The target is a fibronectin type-III domain of human contactin-4, a neural cell adhesion protein. The site spans several β-strands and their adjoining loops, and the binder is a 119-residue nanobody.

Target sequence: PPSQPPGNIIWNSSDSKIILNWDQVKALDNESEVKGYKVLYRWNRQSSTSVIETNKTSVELSLPFDEDYIIEIKPFSDGGDGSSSEQIRIPKISNA

Starting binder: EVQLVESGGGLVQPGGSLTLSCAASGSTSGINDMAWYRQAPGKKRELVAGINRAGSATYMDSVKGRFTISRDNAKNSVYLQMNSLRAEDTAVYYCAALKALITRLDPYWGQGTLVTVSS

Structure prediction before any mutation:
Amino acid sequence: PPSQPPGNIIWNSSDSKIILNWDQVKALDNESEVKGYKVLYRWNRQSSTSVIETNKTSVELSLPFDEDYIIEIKPFSDGGDGSSSEQIRIPKISNA
Amino acid sequence: EVQLVESGGGLVQPGGSLTLSCAASGSTSGINDMAWYRQAPGKKRELVAGINRAGSATYMDSVKGRFTISRDNAKNSVYLQMNSLRAEDTAVYYCAALKALITRLDPYWGQGTLVTVSS
Repeated sequence: PPSQPPGNIIWNSSDSKIILNWDQVKALDNESEVKGYKVLYRWNRQSSTSVIETNKTSVELSLPFDEDYIIEIKPFSDGGDGSSSEQIRIPKISNA
Repeated sequence: EVQLVESGGGLVQPGGSLTLSCAASGSTSGINDMAWYRQAPGKKRELVAGINRAGSATYMDSVKGRFTISRDNAKNSVYLQMNSLRAEDTAVYYCAALKALITRLDPYWGQGTLVTVSS
């Protein structure tokens, strides 16, 4: 599995949407090619996570829930899931 | 497109019970999370309970111990068992679902079902 977590995770909010971006993970020479990323998200008080899979380095979340979100991103390959990023806390979205 | 249809609302006495149901139809593959919200007149809509695909649930404090959320992934349905109902539970209850697409997570809402708790 990929040993390197995604770097430079940034997020922006616009119109009640969160747009996450991160750097592509490069597999080491003895690792399988990165096939994509799992975006793990949950409400701040929820005990387990939900998952979005993507083969891109960006995701748009339309989060209508009135709660803070906790997000981690990890790469995956045919060899399994790699290292997760640090947790990112996205505060509750308020409309302008 | 996902369509959500709630049912099971009605008039009930304090201390009574109701079960709300919500069925998703249309393009239902990719539904990750389902939830119940409620909105009383003059108040903001609030999350009552949510449940992810794996069955992990969360509840607002005032309903914990009285309400139970569950889902049937094969039927794309979510349920809310409401026990020990109180007058402050009176509200329109809305079903919500979050659908995962390749690059985004989109919300869908039902039309709501009214629950009235009154003597």

The site includes target Tyr41 and Trp43, the Asn44–Thr49 loop, the Ser50–Thr54 and Val59–Ser62 strands, and the loop beginning at Leu63. Numbering is sequential along each chain and follows no antibody scheme. All structures and binding changes are computed predictions, not experimental observations. Each design is compared with its parent, the best binder up to that point.

## Design 1: Asn32→Leu

Binder Asn32, in CDR1, hydrogen-bonds to target Tyr41 and the backbone of Val51. Bearing Asn32→Leu, the binder is predicted to bind with about unchanged strength, and the parent is kept. Leucine rests against target Tyr41 and Ser50, so nonpolar contact may offset the lost hydrogen bonds.

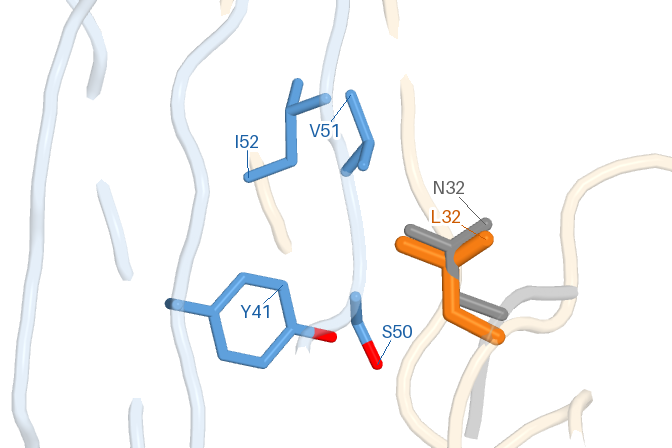
Asn32→Leu, with the old side chain gray, the new one orange, and target Tyr41, Ser50, Val51 and Ile52 blue. Dashes in these pictures mark polar contacts in a single prediction; the text follows the consensus of the predictions, so the two can differ.

## Design 2: Asp33→Tyr

Binder Asp33, in CDR1, lies against target Tyr41 and hydrogen-bonds to it and to Ser50. The Asp33→Tyr mutant is predicted to be strongly affinity-reducing. No reliable binding pose emerges; the bulky ring probably cannot reproduce the bonds of a short carboxylate.

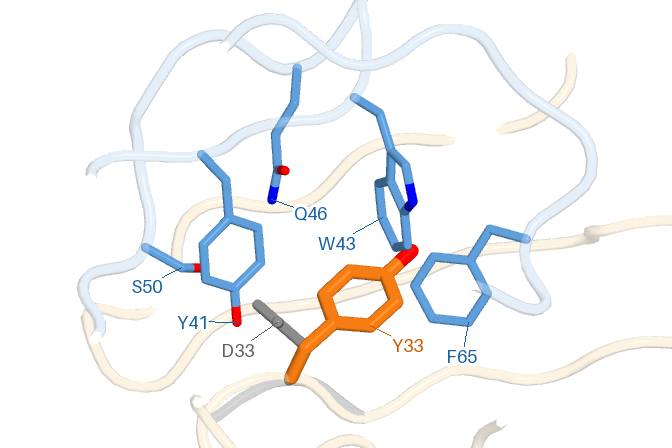
Asp33→Tyr laid onto the parent's pose, with target Tyr41, Trp43 and Ser50.

## Design 3: Ile102→Leu

Binder Ile102, in CDR3, hydrogen-bonds through its backbone to target Thr54. Variant Ile102→Leu shows a computed gain in affinity and becomes the parent. Leucine packs against Thr54, while binder Thr58 gains contact with target Gln46 and binder Ala100 loses contact with target Ile52. Moving the side-chain branch away from the backbone may let the loop settle better.

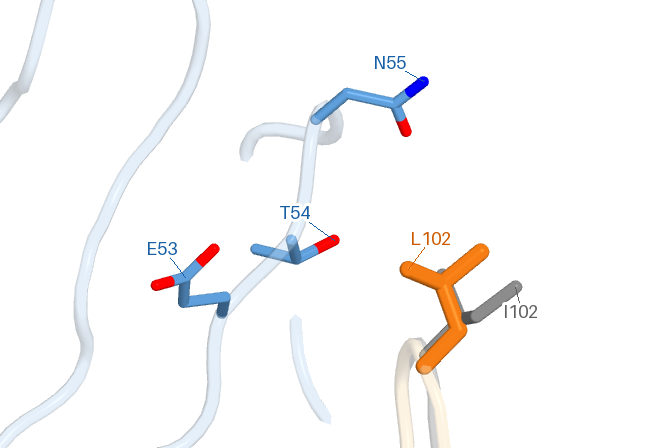
Ile102→Leu beside target Glu53, Thr54 and Asn55.

## Design 4: Asn32→Pro

Binder Asn32 still bonds to target Tyr41 and Val51 in the new parent. When Asn32→Pro is modeled, the complex is greatly destabilized. Its geometry is uncertain, but proline lacks the side-chain amide and may also distort CDR1.

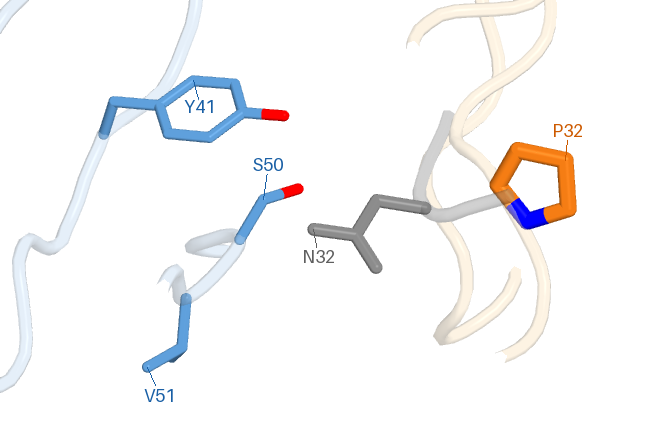
Asn32→Pro with target Tyr41, Ser50 and Val51.

## Design 5: Leu105→Asn

Binder Leu105, in CDR3, nestles among target Tyr41, Ile52, Leu61 and Leu63, and its backbone pairs with that of target Glu60 and Ser62. Bearing Leu105→Asn, the binder is predicted to bind far less strongly. It cannot be placed with confidence, plausibly because a polar amide suits this hydrophobic patch poorly.

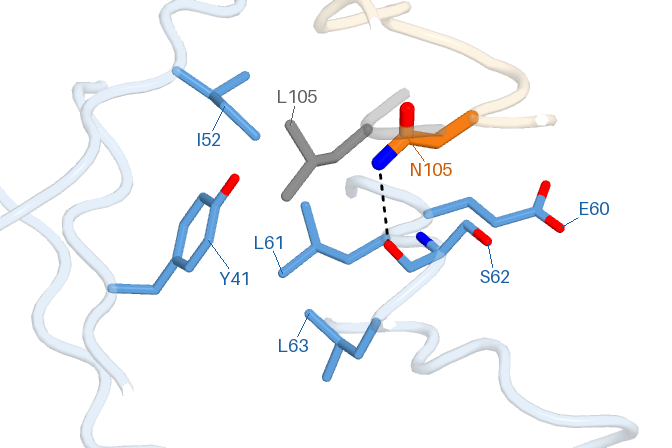
Leu105→Asn among target Tyr41, Ile52, Leu61 and Leu63.

## Design 6: Asn32→Gln

This substitution lengthens the binder side chain that bonds to target Tyr41 and Val51. The Asn32→Gln mutant is computed to be strongly affinity-reducing, with no dependable pose. Since leucine is tolerated, the likely problem is extra reach that misplaces the amide, more than the loss of hydrogen bonds itself.

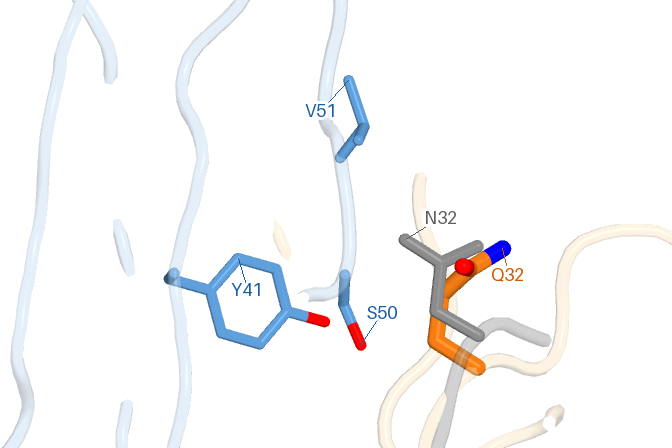
Asn32→Gln near target Tyr41, Ser50 and Val51.

## Design 7: Ala57→Tyr

Binder Ala57, in CDR2, only grazes target Gln46. Variant Ala57→Tyr shows essentially no change in predicted affinity and is not retained. Although binder Asn32 gains contact with target Ser50, the tyrosine stays at the fringe of Gln46, apparently finding little surface to bury.

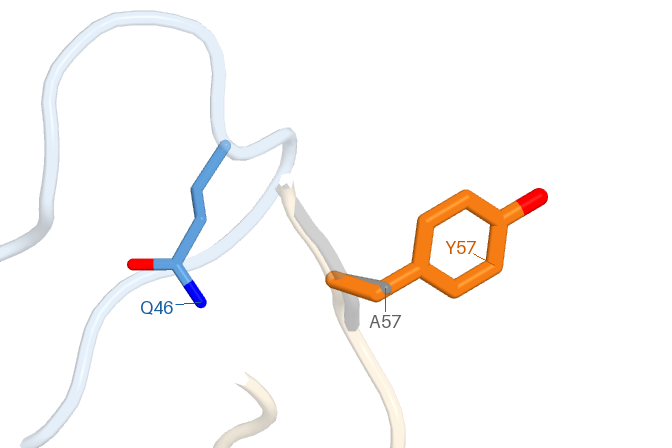
Ala57→Tyr beside target Gln46.

## Design 8: Leu98→Met

Binder Leu98, in CDR3, rests on target Pro64. When Leu98→Met is modeled, the complex is severely destabilized. No trustworthy pose is available to explain this, though flexible, unbranched methionine may fill the space less well than leucine.

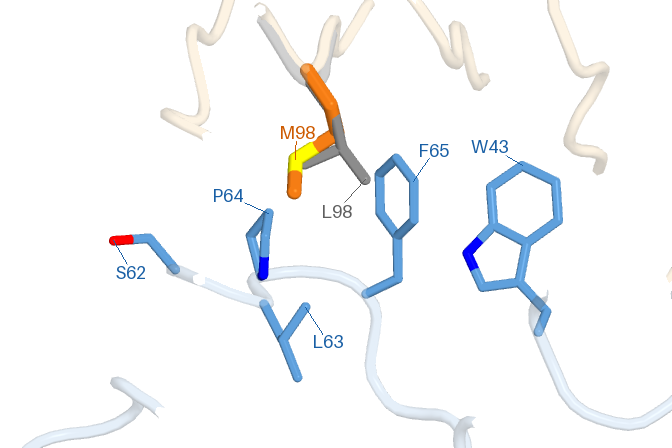
Leu98→Met with target Trp43, Leu63, Pro64 and Phe65.

## Design 9: Arg104→Gln

Binder Arg104, in CDR3, lies against target Glu60. Bearing Arg104→Gln, the binder is expected to bind much less strongly. The new contacts are unresolved, but losing a positive charge beside the acidic Glu60 is a plausible cause.

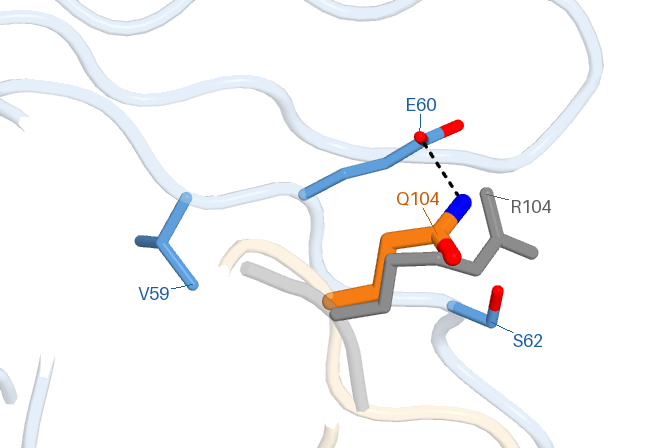
Arg104→Gln near target Val59, Glu60 and Ser62.

## Design 10: Leu101→Thr

Binder Leu101, in CDR3, makes only marginal contact with target Ile52. Variant Leu101→Thr shows a large predicted gain in affinity and becomes the parent. Threonine merely skims target Ile52 and Glu53; binder Asn32 gains contact with target Ser50, and binder Arg104 approaches the like-charged target Lys17. These contacts do not explain so large a gain, though a smaller, polar residue may favor the loop's bound shape.

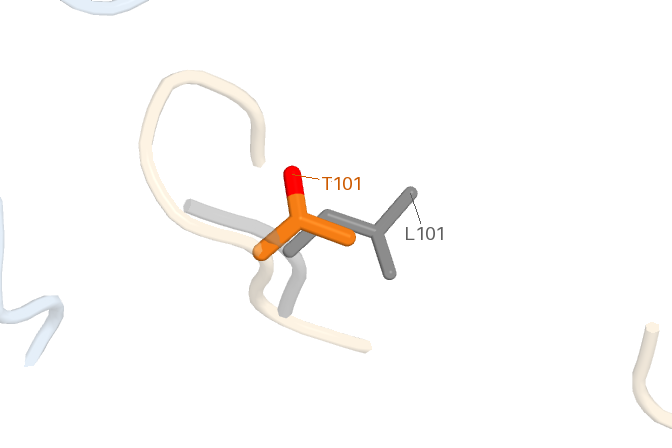
Leu101→Thr, with no target residue close enough to be drawn.

## Design 11: Leu105→Met

Binder Leu105 occupies the patch formed by target Tyr41, Ile52, Leu61 and Leu63. When Leu105→Met is modeled, the complex is greatly destabilized. Methionine keeps the backbone pairing but loses Leu63. Binder Asp33 and Ala35 also lose contact with target Trp43, as does binder Asn32 with target Ser50, suggesting that a changed shape here disturbs the wider fit.

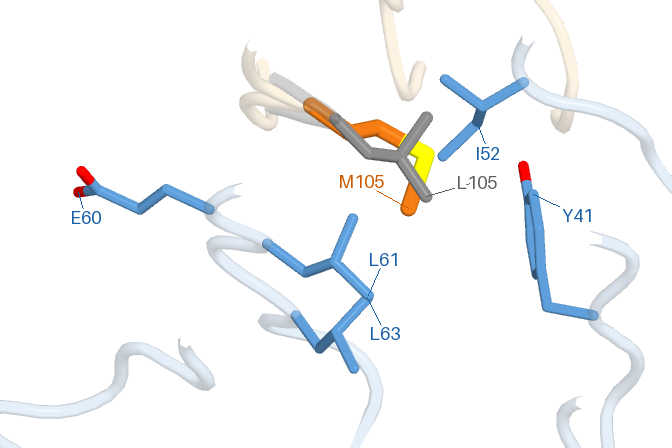
Leu105→Met among target Tyr41, Ile52, Leu61 and Leu63.

## Design 12: Leu105→Arg

Arginine replaces the same binder leucine between target Tyr41, Ile52, Leu61 and Leu63. Bearing Leu105→Arg, the binder is predicted to bind far more weakly. No convincing pose is found, probably because a long, charged side chain is costly to bury among nonpolar residues.

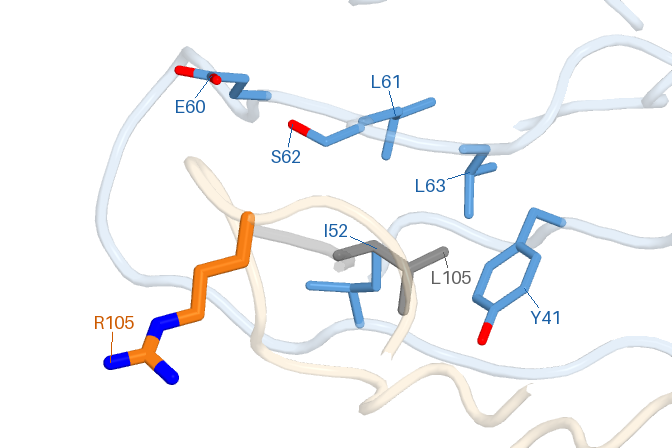
Leu105→Arg laid onto the parent's pose, with target Tyr41, Ile52, Leu61 and Leu63.

## Design 13: Gly50→Val

Binder Gly50, in CDR2, just brushes target Trp43. The Gly50→Val mutant is predicted to be roughly affinity-neutral and is not carried forward. Valine packs against Trp43, and binder Thr58 reaches target Arg45. Losses seem to cancel these gains: binder Ala35 leaves target Trp43, binder Asn32 leaves target Ser50, and the binder's own Arg45 loses its salt bridge to target Asp66.

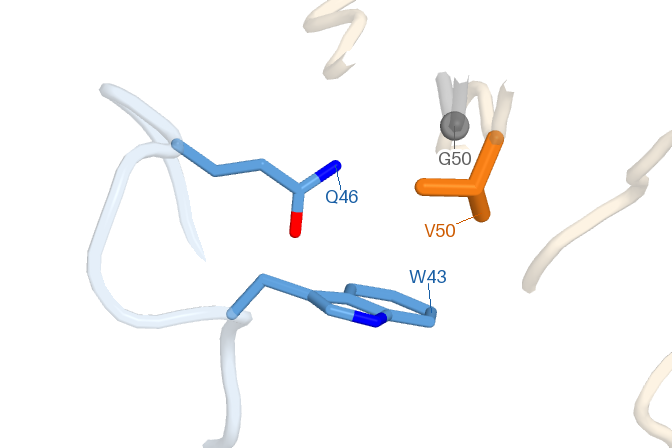
Gly50→Val beside target Trp43 and Gln46.

## Design 14: Gly50→Pro

Proline replaces the same binder glycine at the edge of target Trp43. When Gly50→Pro is modeled, the stability of the complex is largely unaffected, and the parent stays. As with valine, the new residue meets Trp43 and binder Thr58 meets target Arg45. Binder Asn32, Ala35 and Tyr37 lose packing with target Ser50, Trp43 and Asp66, respectively, again suggesting an even trade.

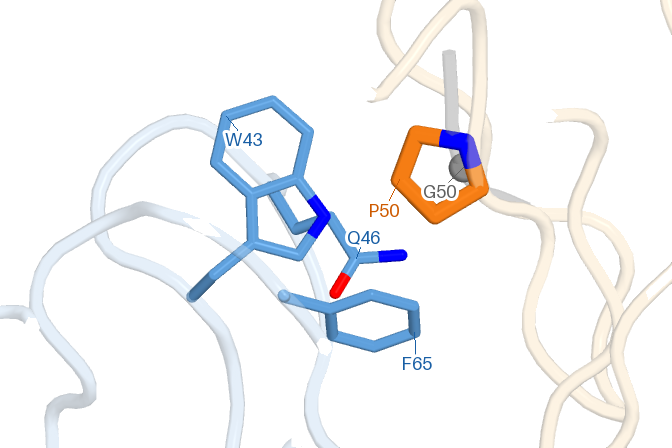
Gly50→Pro with target Trp43, Gln46 and Phe65.

## Design 15: Leu105→Ile

Binder Leu105, which contacts target Tyr41, Ile52, Leu61 and Leu63, is exchanged for its isomer. Variant Leu105→Ile shows a large computed loss in affinity. Isoleucine keeps the same partners and backbone bonds. However, binder Asn52 loses its bond to the target Ser48 backbone, and binder Asn32 and Leu102 lose packing with target Ser50 and Thr54, respectively. Branching next to the backbone may shift how the whole binder sits.

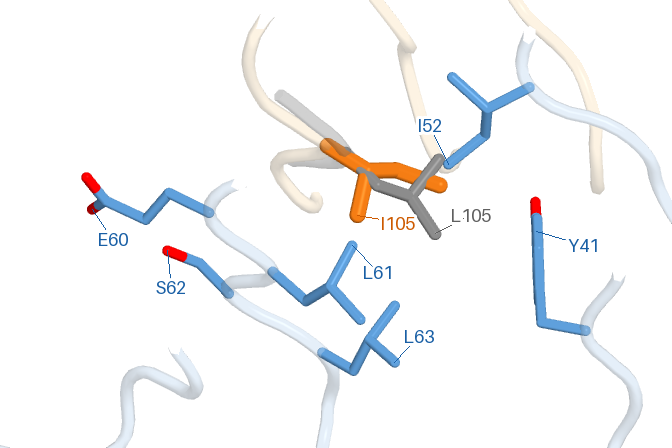
Leu105→Ile among target Tyr41, Ile52, Leu61 and Leu63.

## Design 16: Thr103→Gly

Binder Thr103, in CDR3, pairs backbone to backbone with target Glu60. Bearing Thr103→Gly, the binder is predicted to bind more strongly and becomes the parent. Glycine keeps that pairing and adds a bond to the target Glu53 backbone. Binder Leu102 gains packing with Glu53 but loses its backbone bond to target Thr54, and binder Arg104 trades packing against Glu60 for a salt bridge. Glycine's small size and flexibility probably let the loop engage both target strands.

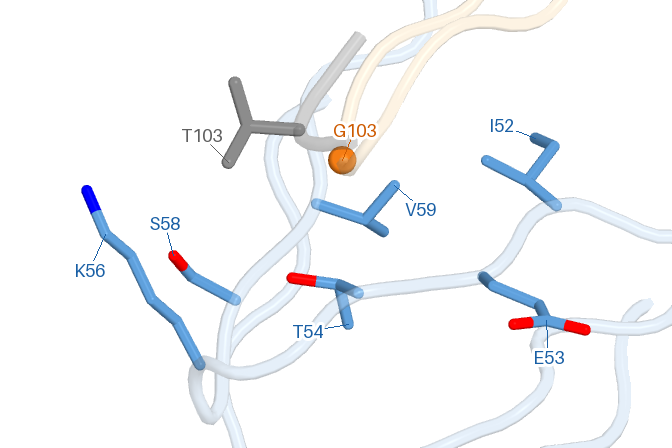
Thr103→Gly near target Ile52, Glu53, Thr54 and Val59.

## Design 17: Thr101→Pro

Binder Thr101 lightly contacts target Ile52 and Glu53. The Thr101→Pro mutant is predicted to be strongly affinity-reducing and has no well-defined pose. Proline restricts the backbone and removes its amide hydrogen, so this position may act mainly through CDR3 conformation.

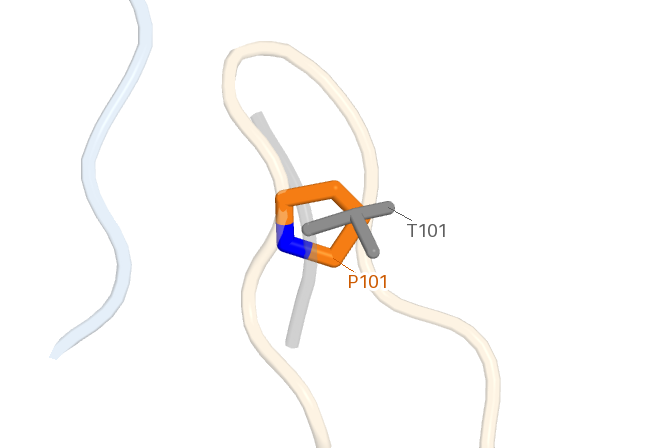
Thr101→Pro, with no target residue near enough to appear.

## Design 18: Arg104→Lys

Binder Arg104 forms a salt bridge with target Glu60. Variant Arg104→Lys shows about the same predicted affinity, and arginine is kept. Lysine sits only loosely near target Ile52, Val59 and Glu60. The contrast with glutamine, albeit in an earlier parent, suggests that positive charge matters more than a precise salt bridge.

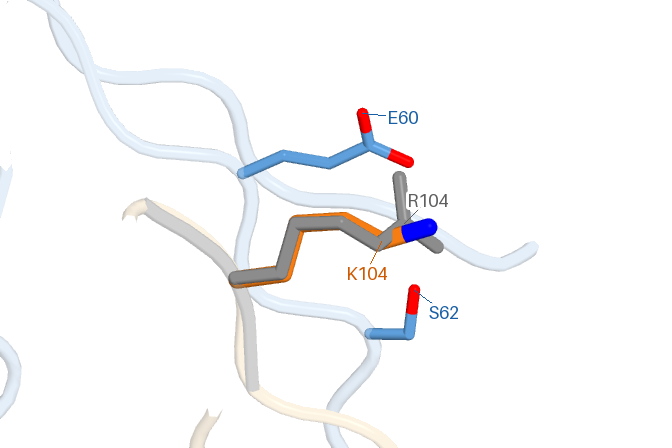
Arg104→Lys beside target Glu60 and Ser62.

## Resulting binder and site preferences

The best design carries Leu101→Thr + Ile102→Leu + Thr103→Gly. It has a confidently modeled interface and is predicted to bind far more strongly than the starting binder.

Final binder: EVQLVESGGGLVQPGGSLTLSCAASGSTSGINDMAWYRQAPGKKRELVAGINRAGSATYMDSVKGRFTISRDNAKNSVYLQMNSLRAEDTAVYYCAALKATLGRLDPYWGQGTLVTVSS

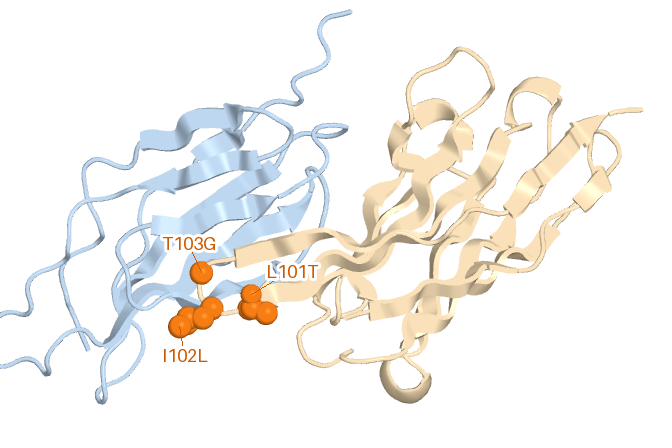
The final complex, with the target pale blue, the binder pale orange, and side chains that differ from the start as orange spheres.

The predictions favor a CDR3 whose backbone pairs with target Glu53, Glu60 and Ser62, anchored by binder Leu105 among target Tyr41, Ile52, Leu61 and Leu63. Leucine is preferred there over polar, charged and even similar hydrophobic residues, and over methionine at binder position 98. The intervening binder residues do best as threonine at 101, leucine at 102, glycine at 103 and a positive side chain at 104, near target Glu60.

In CDR1, the predictions favor aspartate at 33, bonding to target Tyr41 and Ser50, and asparagine or the similarly sized leucine at 32. Binder Asn52, Ser56 and Thr58 hydrogen-bond to the target's Asn44–Ser48 stretch, but alternatives are untested, and added bulk at binder positions 50 and 57 brings no predicted benefit. The binder changes to avoid, by these predictions, are proline at 32 or 101, glutamine at 32 or 104, tyrosine at 33, methionine at 98, and every tested replacement of Leu105.